Biochemist: The target is a DUF4920 domain-containing protein from Taibaiella, possibly just one domain of it: MMKKIILCSLLSASFGVVPAMAQTATAVSQAKVYGTVAPPVKPYSTHRLATIMQGQQSATLQLVGMAKEVCQKEGCWMTVGMDKRDGYDVLVKVKDHAFVLPKDITGRQVVVSGVVTQKTLSVAEQKHYLEDAGASREAIAKITEPKQVYEMEAVGVAVN

The starting design is a 65-residue minibinder: SLQELYEAFIEAIMEVFNAIEKLIEEVEGKSKKLVEELEELEEEMFEEIYEEYKELYEEELEEEQ

A model of the two together, with the target as the first chain:
């Protein structure tokens, strides 16, 4: 496949065609990839997680969304959600601290590979994440109850 | 290589996500039904991209043996 065709690859406009790169892939990617390349697993936007996680505690998948809050201390976590729609945020943590996320990726598209689980965050944990994200004292003070979240341990993150 | 194949998969997924979210932005608050139809289209396109990636991944593994 030619590099130019792959870069301009609205060939996916023929629906369901991953750029046909299998035999002689020479792609030039613009996304930056952190961590490891995972074997094929299904991709889902964050709005799908409630449906996918019905009846199971964990799932292996690729999560597609927008980086929302990013840890401003060590770059070891972020939240990922939908672009304009609230209520779908997923807490993404770097598994085993194996790599560091850029701190300036809010608003960028991401694809996260790993295992998602359902978790209850304590008040203290929620406040800690907000402090790491640079939230105001007023926002932090509003946290008064535990919260059910989806948490993902990432082995890989691609950032556009 | 497997890495190049993965990067192409990621690029395709991100292009679909971006295109669909841009369309949803234009209709959000105007038509809940249209938002749902766009979400279904996104899922269908993701599934097709995934199936092609999986097939190509398996072929790449066989060629490397």
């Amino acid at each position: 496949m030619m590099k130019k065709i792959i870069l301009c690859s609205l060939l996916s406009a023929s629906f369901g065609v991953v750029p046909a790169m299998a035999q002689t892939a020479t792609a030039v990617s613009q996304a930056k990839v952190y961590g490891t390349v995972a074997p094929p697993v299904k991709p889902y936007s964050t709005h799908r997680l409630a449906t996918i996680m019905q009846g199971q505690q964990s799932a292996t998948l690729q999560l597609v969304g927008m980086a929302k809050e990013v840890c401003q201390k060590e770059g070891c976590w972020m939240t990922v959600g939908m672009d304009k729609r609230d209520g779908y945020d997923v807490l993404v943590k770097v598994k085993d601290h194996a790599f560091v996320l850029p701190k300036d990726i809010t608003g960028r598209q991401v694809v996260v590979s790993g295992v998602v689980t359902q978790k209850t965050l304590s008040v203290a944990e929620q406040k800690h994440y907000l402090e790491d994200a640079g939230a105001s004292r007023e926002a932090i003070a509003k946290i008064t109850e535990p919260k059910q979240v989806y948490e993902m341990e990432a082995v890989g993150v691609a950032v556009n | 290589s497997l890495q190049e194949l993965y990067e192409a998969f990621i690029e395709a997924i991100m292009e679909v996500f971006n295109a669909i979210e841009k369309l949803i932005e234009e209709v959000e608050g105007k038509s809940k039904k249209l938002v749902e139809e766009l979400e279904e289209l996104e899922e269908e396109m993701f599934e097709e991209i995934y199936e092609e990636y999986k097939e190509l991944y398996e072929e790449e593994l066989e060629e490397e043996q």

Where does it sit?

Structural biologist: These structures and binding effects are computational predictions, not experimental measurements. The binder's first helix lies across target strands bearing Val64, Val111 and Ala158. Its second follows the target from Pro39 to Arg48, and binder glutamates pair with target Arg48 and Arg85. Each round compares a mutated binder with the best so far, the parent sequence.

Biochemist: What happens with E39I, E42R and F46M?

Structural biologist: They are predicted to weaken binding greatly. In the second helix, Ile39 cannot keep the salt bridge to target Arg85, and Arg42 trades a hydrogen bond with target Ser45 for a salt bridge to Asp83. Met46 retains target Val64 but loses Pro43 and Tyr44. The pose shifts too, so no single cause stands out.

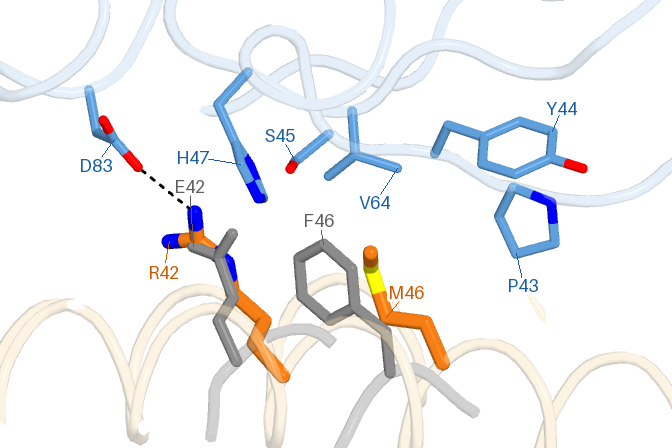
F46M and E42R near target Pro43, Ser45, Val64 and Asp83, with old side chains gray, new ones orange and target residues blue. The close-ups each come from a single predicted structure, whose polar contacts are dashed; some don't hold up in repeat predictions, and the text doesn't count them.

Biochemist: And F9Y with N18E, in the first helix?

Structural biologist: This pair is predicted to strengthen binding and enters the parent sequence. Phe9 rested against target Pro43 and Gln62; Tyr9 leaves the proline but hydrogen-bonds to Gln62. Glu18 gives up the asparagine's hydrogen bond to target Gln109. The added hydroxyl plausibly helps, though neither mutation appears alone.

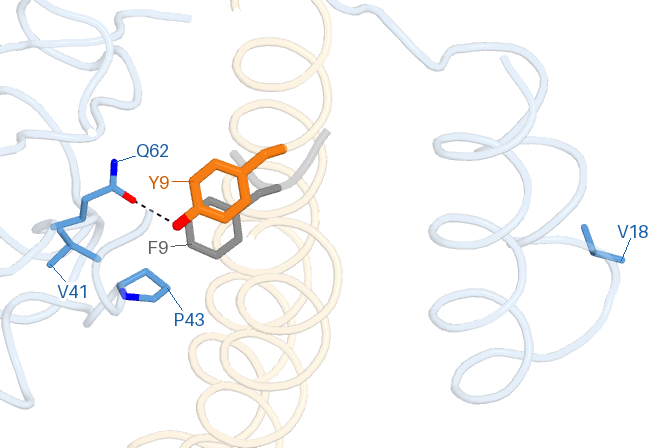
F9Y beside target Pro43 and Gln62.

Biochemist: What about F17H and E47D?

Structural biologist: Predicted binding hardly changes, and the parent sequence stays. Phe17 covered target Val64, Gly65, Met66, Met82 and Gln109. The smaller, polar His17 keeps only Val64 but hydrogen-bonds to target Ser45, perhaps in compensation. Asp47 loses a salt bridge to target Lys42.

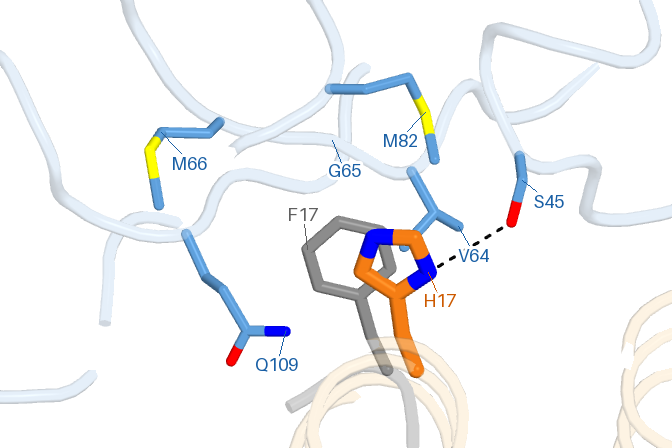
F17H with target Ser45, Val64, Met66 and Met82.

Biochemist: How do I13T and F46E fare?

Structural biologist: They are expected to weaken binding sharply. Both original side chains lay against target Pro43 and Val64. Thr13 reaches only Val64, while Glu46 exchanges its packing for a hydrogen bond to target Ser45. Polar groups probably suit this hydrophobic patch poorly.

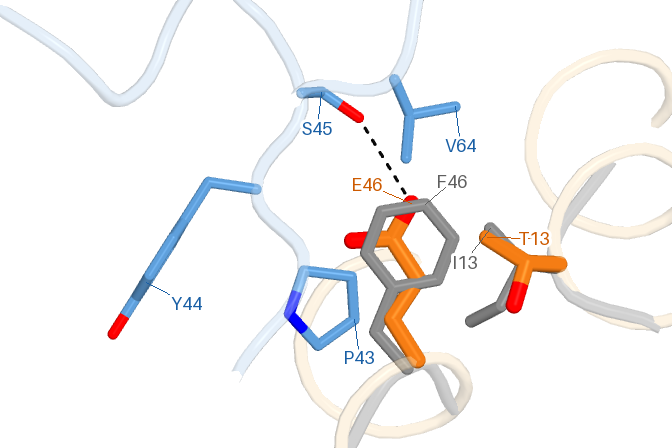
F46E and I13T near target Pro43, Tyr44, Ser45 and Val64, with the old binder laid onto the new pose.

Biochemist: What do E7M, E21K and E39D do?

Structural biologist: They are predicted to weaken binding severely, leaving no reliable pose. Glu7 had no stable contact, but Glu21 and Glu39 both paired with target Arg85. Reversing one charge and shortening the other side chain could undo that pairing.

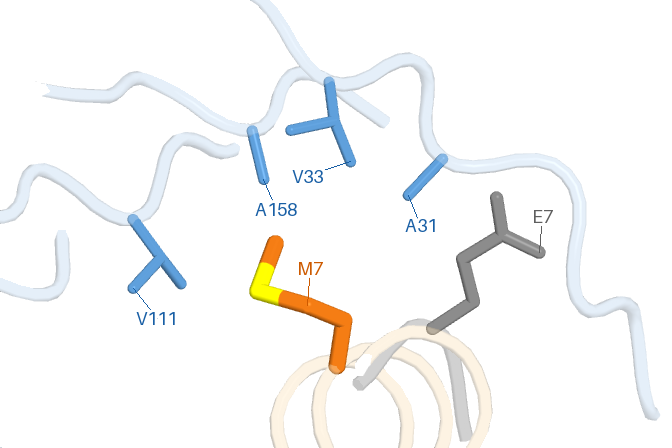
E7M near target Ala31, Val33 and Val111, with the variant laid onto the earlier pose.

Biochemist: And I13A, E42Y and F46H?

Structural biologist: Binding is predicted to weaken greatly, and the binder's placement is uncertain. I infer that shrinking Ile13 and making position 46 polar leaves target Pro43 and Val64 poorly covered. Tyr42 also removes the carboxylate that hydrogen-bonded to target Ser45 and His47.

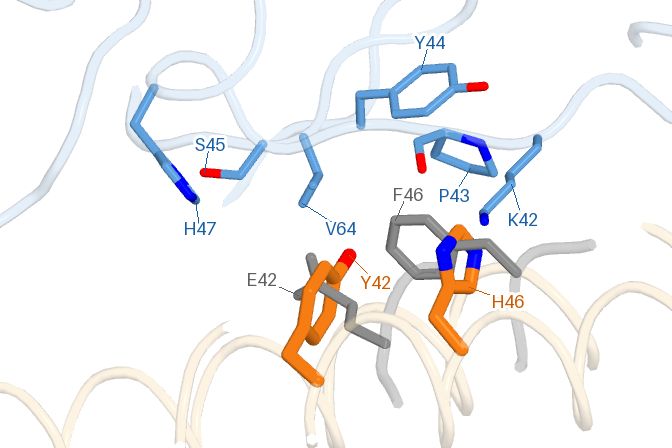
F46H and E42Y near target Pro43, Ser45, His47 and Val64.

Biochemist: What comes of E7R, E11K and E15R?

Structural biologist: Together they are predicted to strengthen binding, and all are carried forward. These first-helix glutamates made little or no contact. Now Arg7 lies against target Gln30 and Val33, and Lys11 hydrogen-bonds to target Asn160 and the Ser29 backbone. Arg15 finds no steady partner, while binder Glu21 gains a hydrogen bond to the target's Asp83 backbone. Long, basic side chains seem to extend the interface, but the credit cannot be divided.

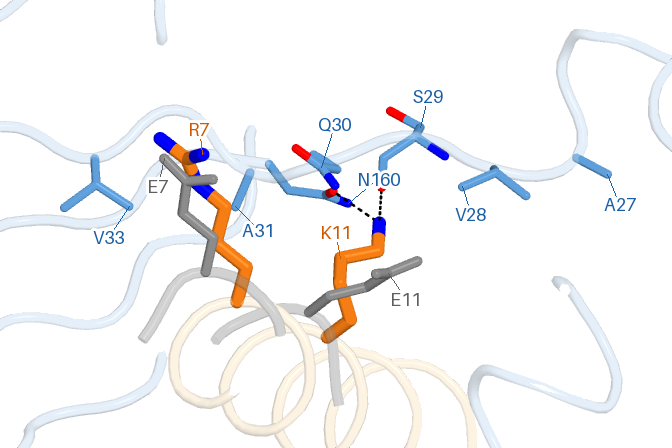
E11K and E7R with target Ser29, Gln30, Val33 and Asn160.

Biochemist: How about F17H with Y57W?

Structural biologist: That combination is predicted to weaken binding. His17 again bonds to target Ser45 but covers less surface, while Trp57 adds target Val37 to the tyrosine's contacts with Pro39 and Pro40. Binder Tyr6 and Glu21 lose hydrogen bonds to target Gln62 and Asp83. Since His17 was tolerated earlier, the bulkier tryptophan may be disturbing the fit.

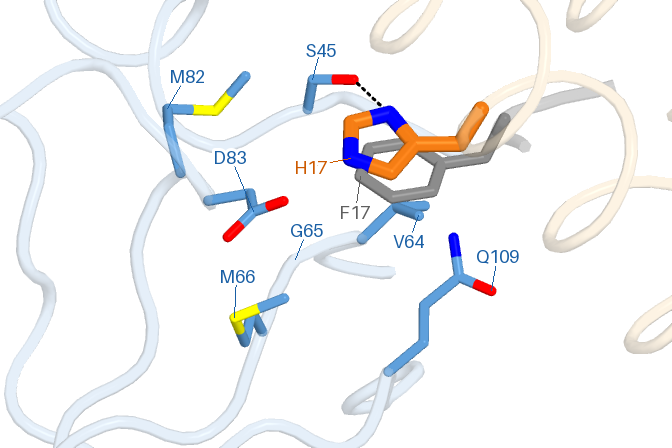
F17H among target Ser45, Val64, Met82 and Gln109.

Biochemist: What is the effect of Y53G and E55D?

Structural biologist: The prediction is weaker binding. Tyr53 leaned on target Pro40, which glycine only grazes, and position 55 has no lasting contact either way. Glycine may also loosen the helix. Binder Tyr9 picks up Pro40, but Tyr6 loses its hydrogen bond to target Gln62.

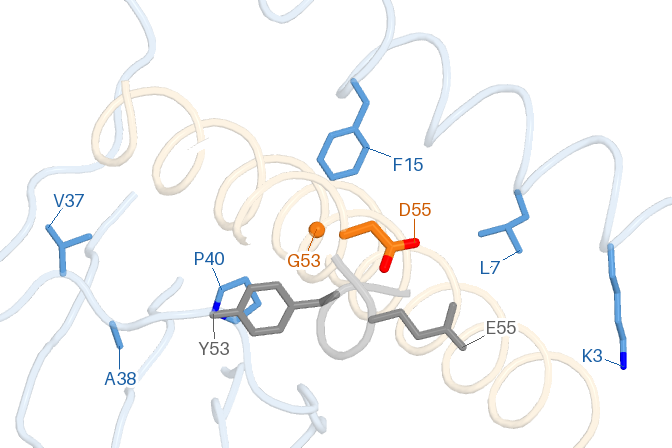
Y53G and E55D with target Val37, Ala38 and Pro40.

Biochemist: And Y6T with E63D?

Structural biologist: These are predicted to weaken binding. Tyr6 covered target Val33 and Val37 and hydrogen-bonded to Gln62, whereas Thr6 merely brushes Val37 and Ala38. Position 63 has no steady partner before or after, so the lost ring and reach are the likelier cause.

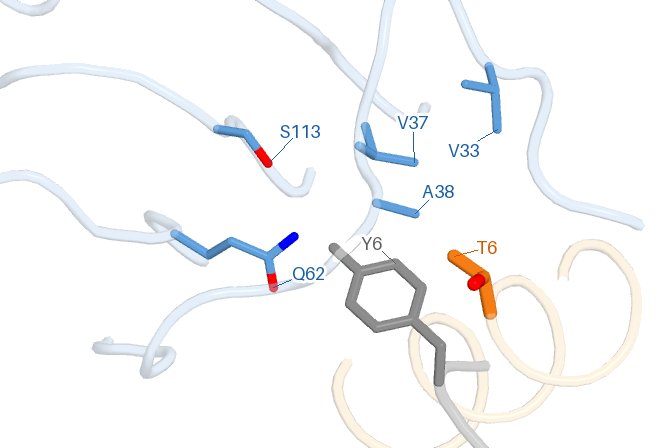
Y6T near target Val33, Val37 and Gln62.

Biochemist: What if Q3E accompanies F17H and Y57W?

Structural biologist: Modelled binding weakens relative to the parent sequence. Glu3 gains a contact with target Val37, which Trp57 also reaches, and His17 again trades packing for target Ser45. The pose moves, and binder Tyr6, Glu21 and Glu42 each lose a hydrogen bond, apparently outweighing the additions.

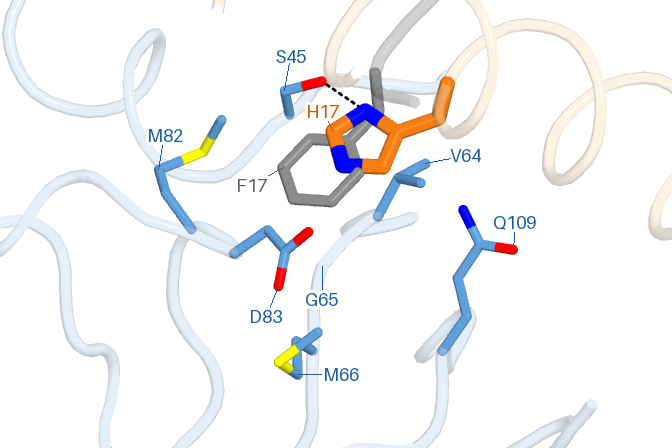
F17H beside target Ser45, Val64 and Met66.

Biochemist: What about L5I, F46L and E47D?

Structural biologist: They leave predicted binding about the same and are not retained. Leu46 loses target Val64 but keeps Pro43 and Tyr44, while positions 5 and 47 make little or no contact. Leucine holds the two contacts that methionine and glutamate lost, suggesting that hydrophobic fit there matters more than an aromatic ring.

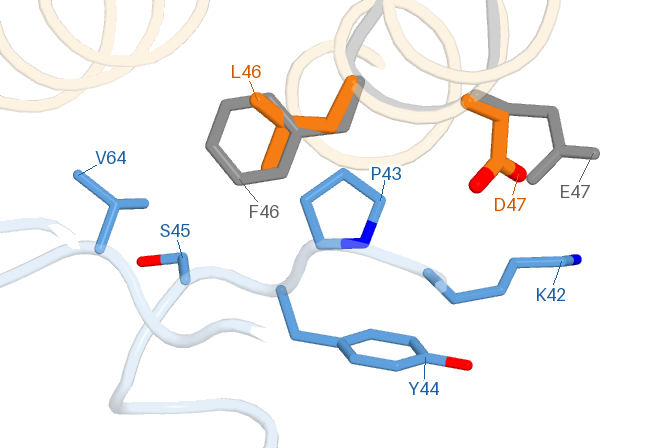
F46L and E47D near target Lys42, Pro43 and Tyr44, with the old binder laid onto the new pose.

Biochemist: And E52D, E55D and E60M?

Structural biologist: No appreciable change in binding is predicted, so the parent sequence stands. Glu52 only skimmed target Lys4, and none of the replacements makes a stable contact. These second-helix positions appear peripheral.

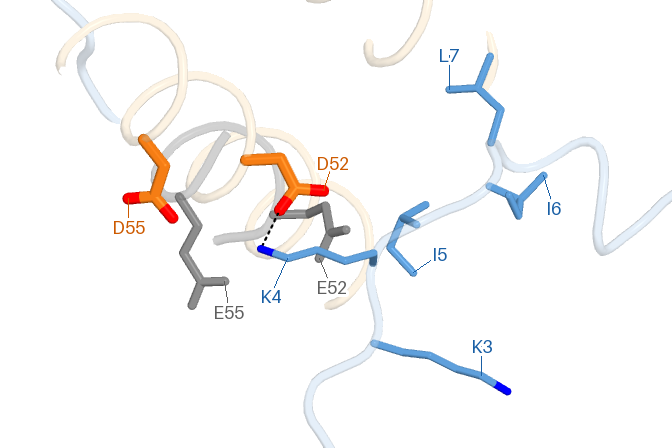
E52D and E55D with target Lys3, Lys4 and Leu7.

Biochemist: How do F17H, Y50D and E55W turn out?

Structural biologist: They are predicted to weaken binding markedly, with no trustworthy pose. Tyr50 spanned the target from Pro40 to Pro43, a surface that a short, charged aspartate could hardly cover. That is my main suspect, although His17 also reduces bulk and Trp55 adds it at a previously unengaged position.

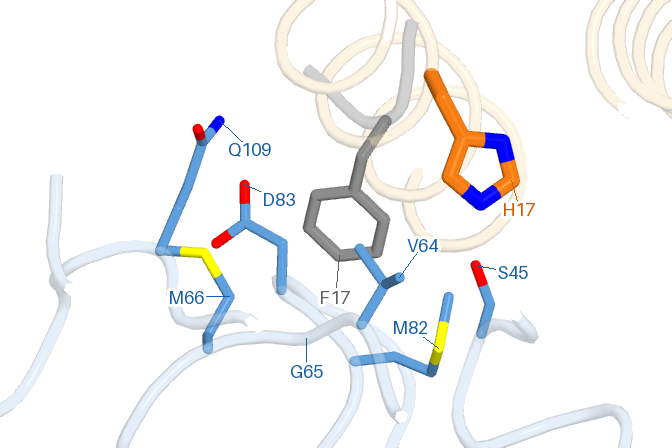
F17H near target Val64, Met66 and Met82, with the variant laid onto the earlier pose.

Biochemist: What happens with Y9R and E43Q?

Structural biologist: A large weakening of binding is predicted, and the pose is unresolved. Arg9 replaces the ring and hydroxyl that engaged target Gln62, while neutral Gln43 cannot keep the salt bridge to target Arg48. Either could be responsible.

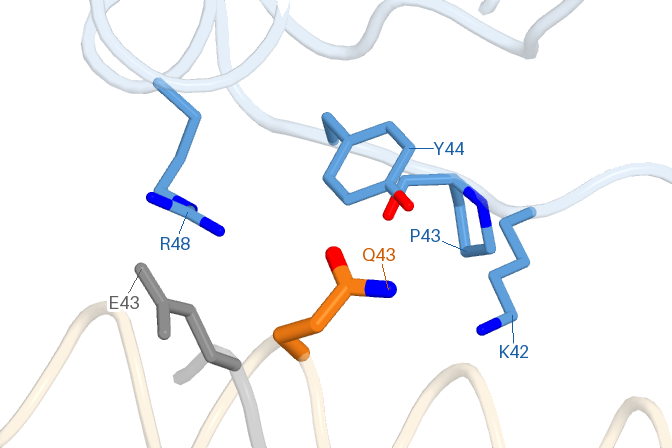
E43Q near target Tyr44 and Arg48, with the variant laid onto the earlier pose.

Biochemist: And L5F, E52Q and E59D?

Structural biologist: The set is expected to weaken binding. These positions had almost no contact; now binder Phe5 grazes target Pro40, Gln52 brushes target Phe15, and Asp59 stays unengaged. The pose shifts, separating binder Tyr53 from Pro40 and breaking hydrogen bonds made by Tyr6 and Glu21. The mutations' own contacts don't explain that movement.

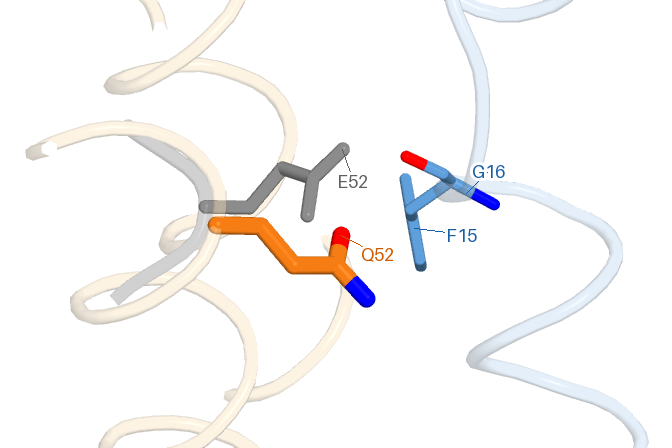
E52Q near target Phe15 and Gly16, with the old binder laid onto the new pose.

Biochemist: What do E42H and E55Y do?

Structural biologist: They are predicted to weaken binding. Glu42 hydrogen-bonded to target Ser45 and His47, but His42 scarcely reaches either, and position 55 remains unengaged. Binder Glu39 picks up His47, while Glu21 loses target Asp83. A carboxylate at 42 seems the better match for these hydrogen-bond donors.

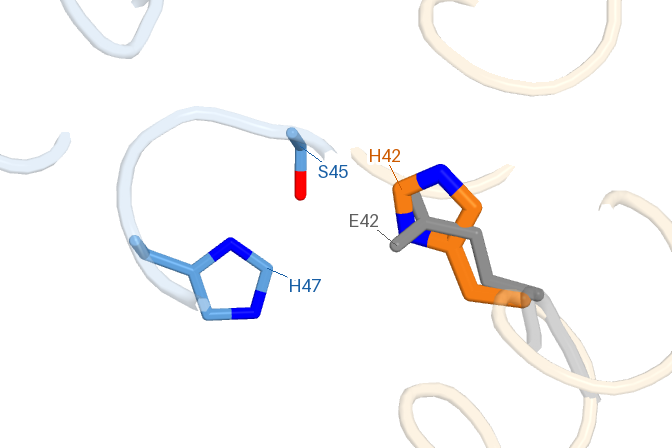
E42H beside target Ser45 and His47, with the old binder laid onto the new pose.

Biochemist: Which design is best overall?

Structural biologist: The one carrying E7R, F9Y, E11K, E15R and N18E. These mutations are predicted to strengthen binding greatly over the start, and the interface is modelled with confidence.

Its sequence is: SLQELYRAYIKAIMRVFEAIEKLIEEVEGKSKKLVEELEELEEEMFEEIYEEYKELYEEELEEEQ

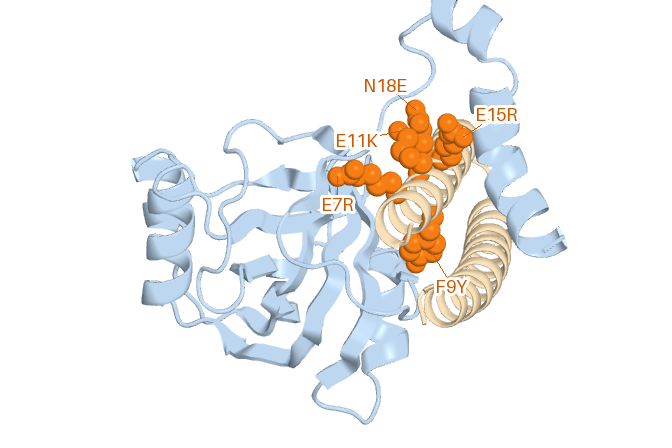
The final complex, with the target pale blue, the binder pale orange and side chains that differ from the start as orange spheres.

Biochemist: So what does this target want from a binder?

Structural biologist: The predictions favor a hydrophobic center, with binder Ile13 and Phe46 over target Pro43 and Val64. Binder Ile10, Met14 and Phe17 extend that cover along the strands, though 10 and 14 were never varied. Leucine at 46 and histidine at 17 can be tolerated, depending on the accompanying mutations. Binder tyrosines at 6 and 9 suit target Gln62, and those at 50, 53 and 57 cover the proline-rich loop.

Around that center, the predictions favor long basic residues at binder 7 and 11, glutamates at 21, 39 and 43 facing the target's arginines, and Glu42 toward target Ser45 and His47. Because mutations came in groups, each assignment is an inference. The patterns to avoid are small or polar replacements at 13 and 46, loss of the interface tyrosines, and removal or reversal of those paired negative charges.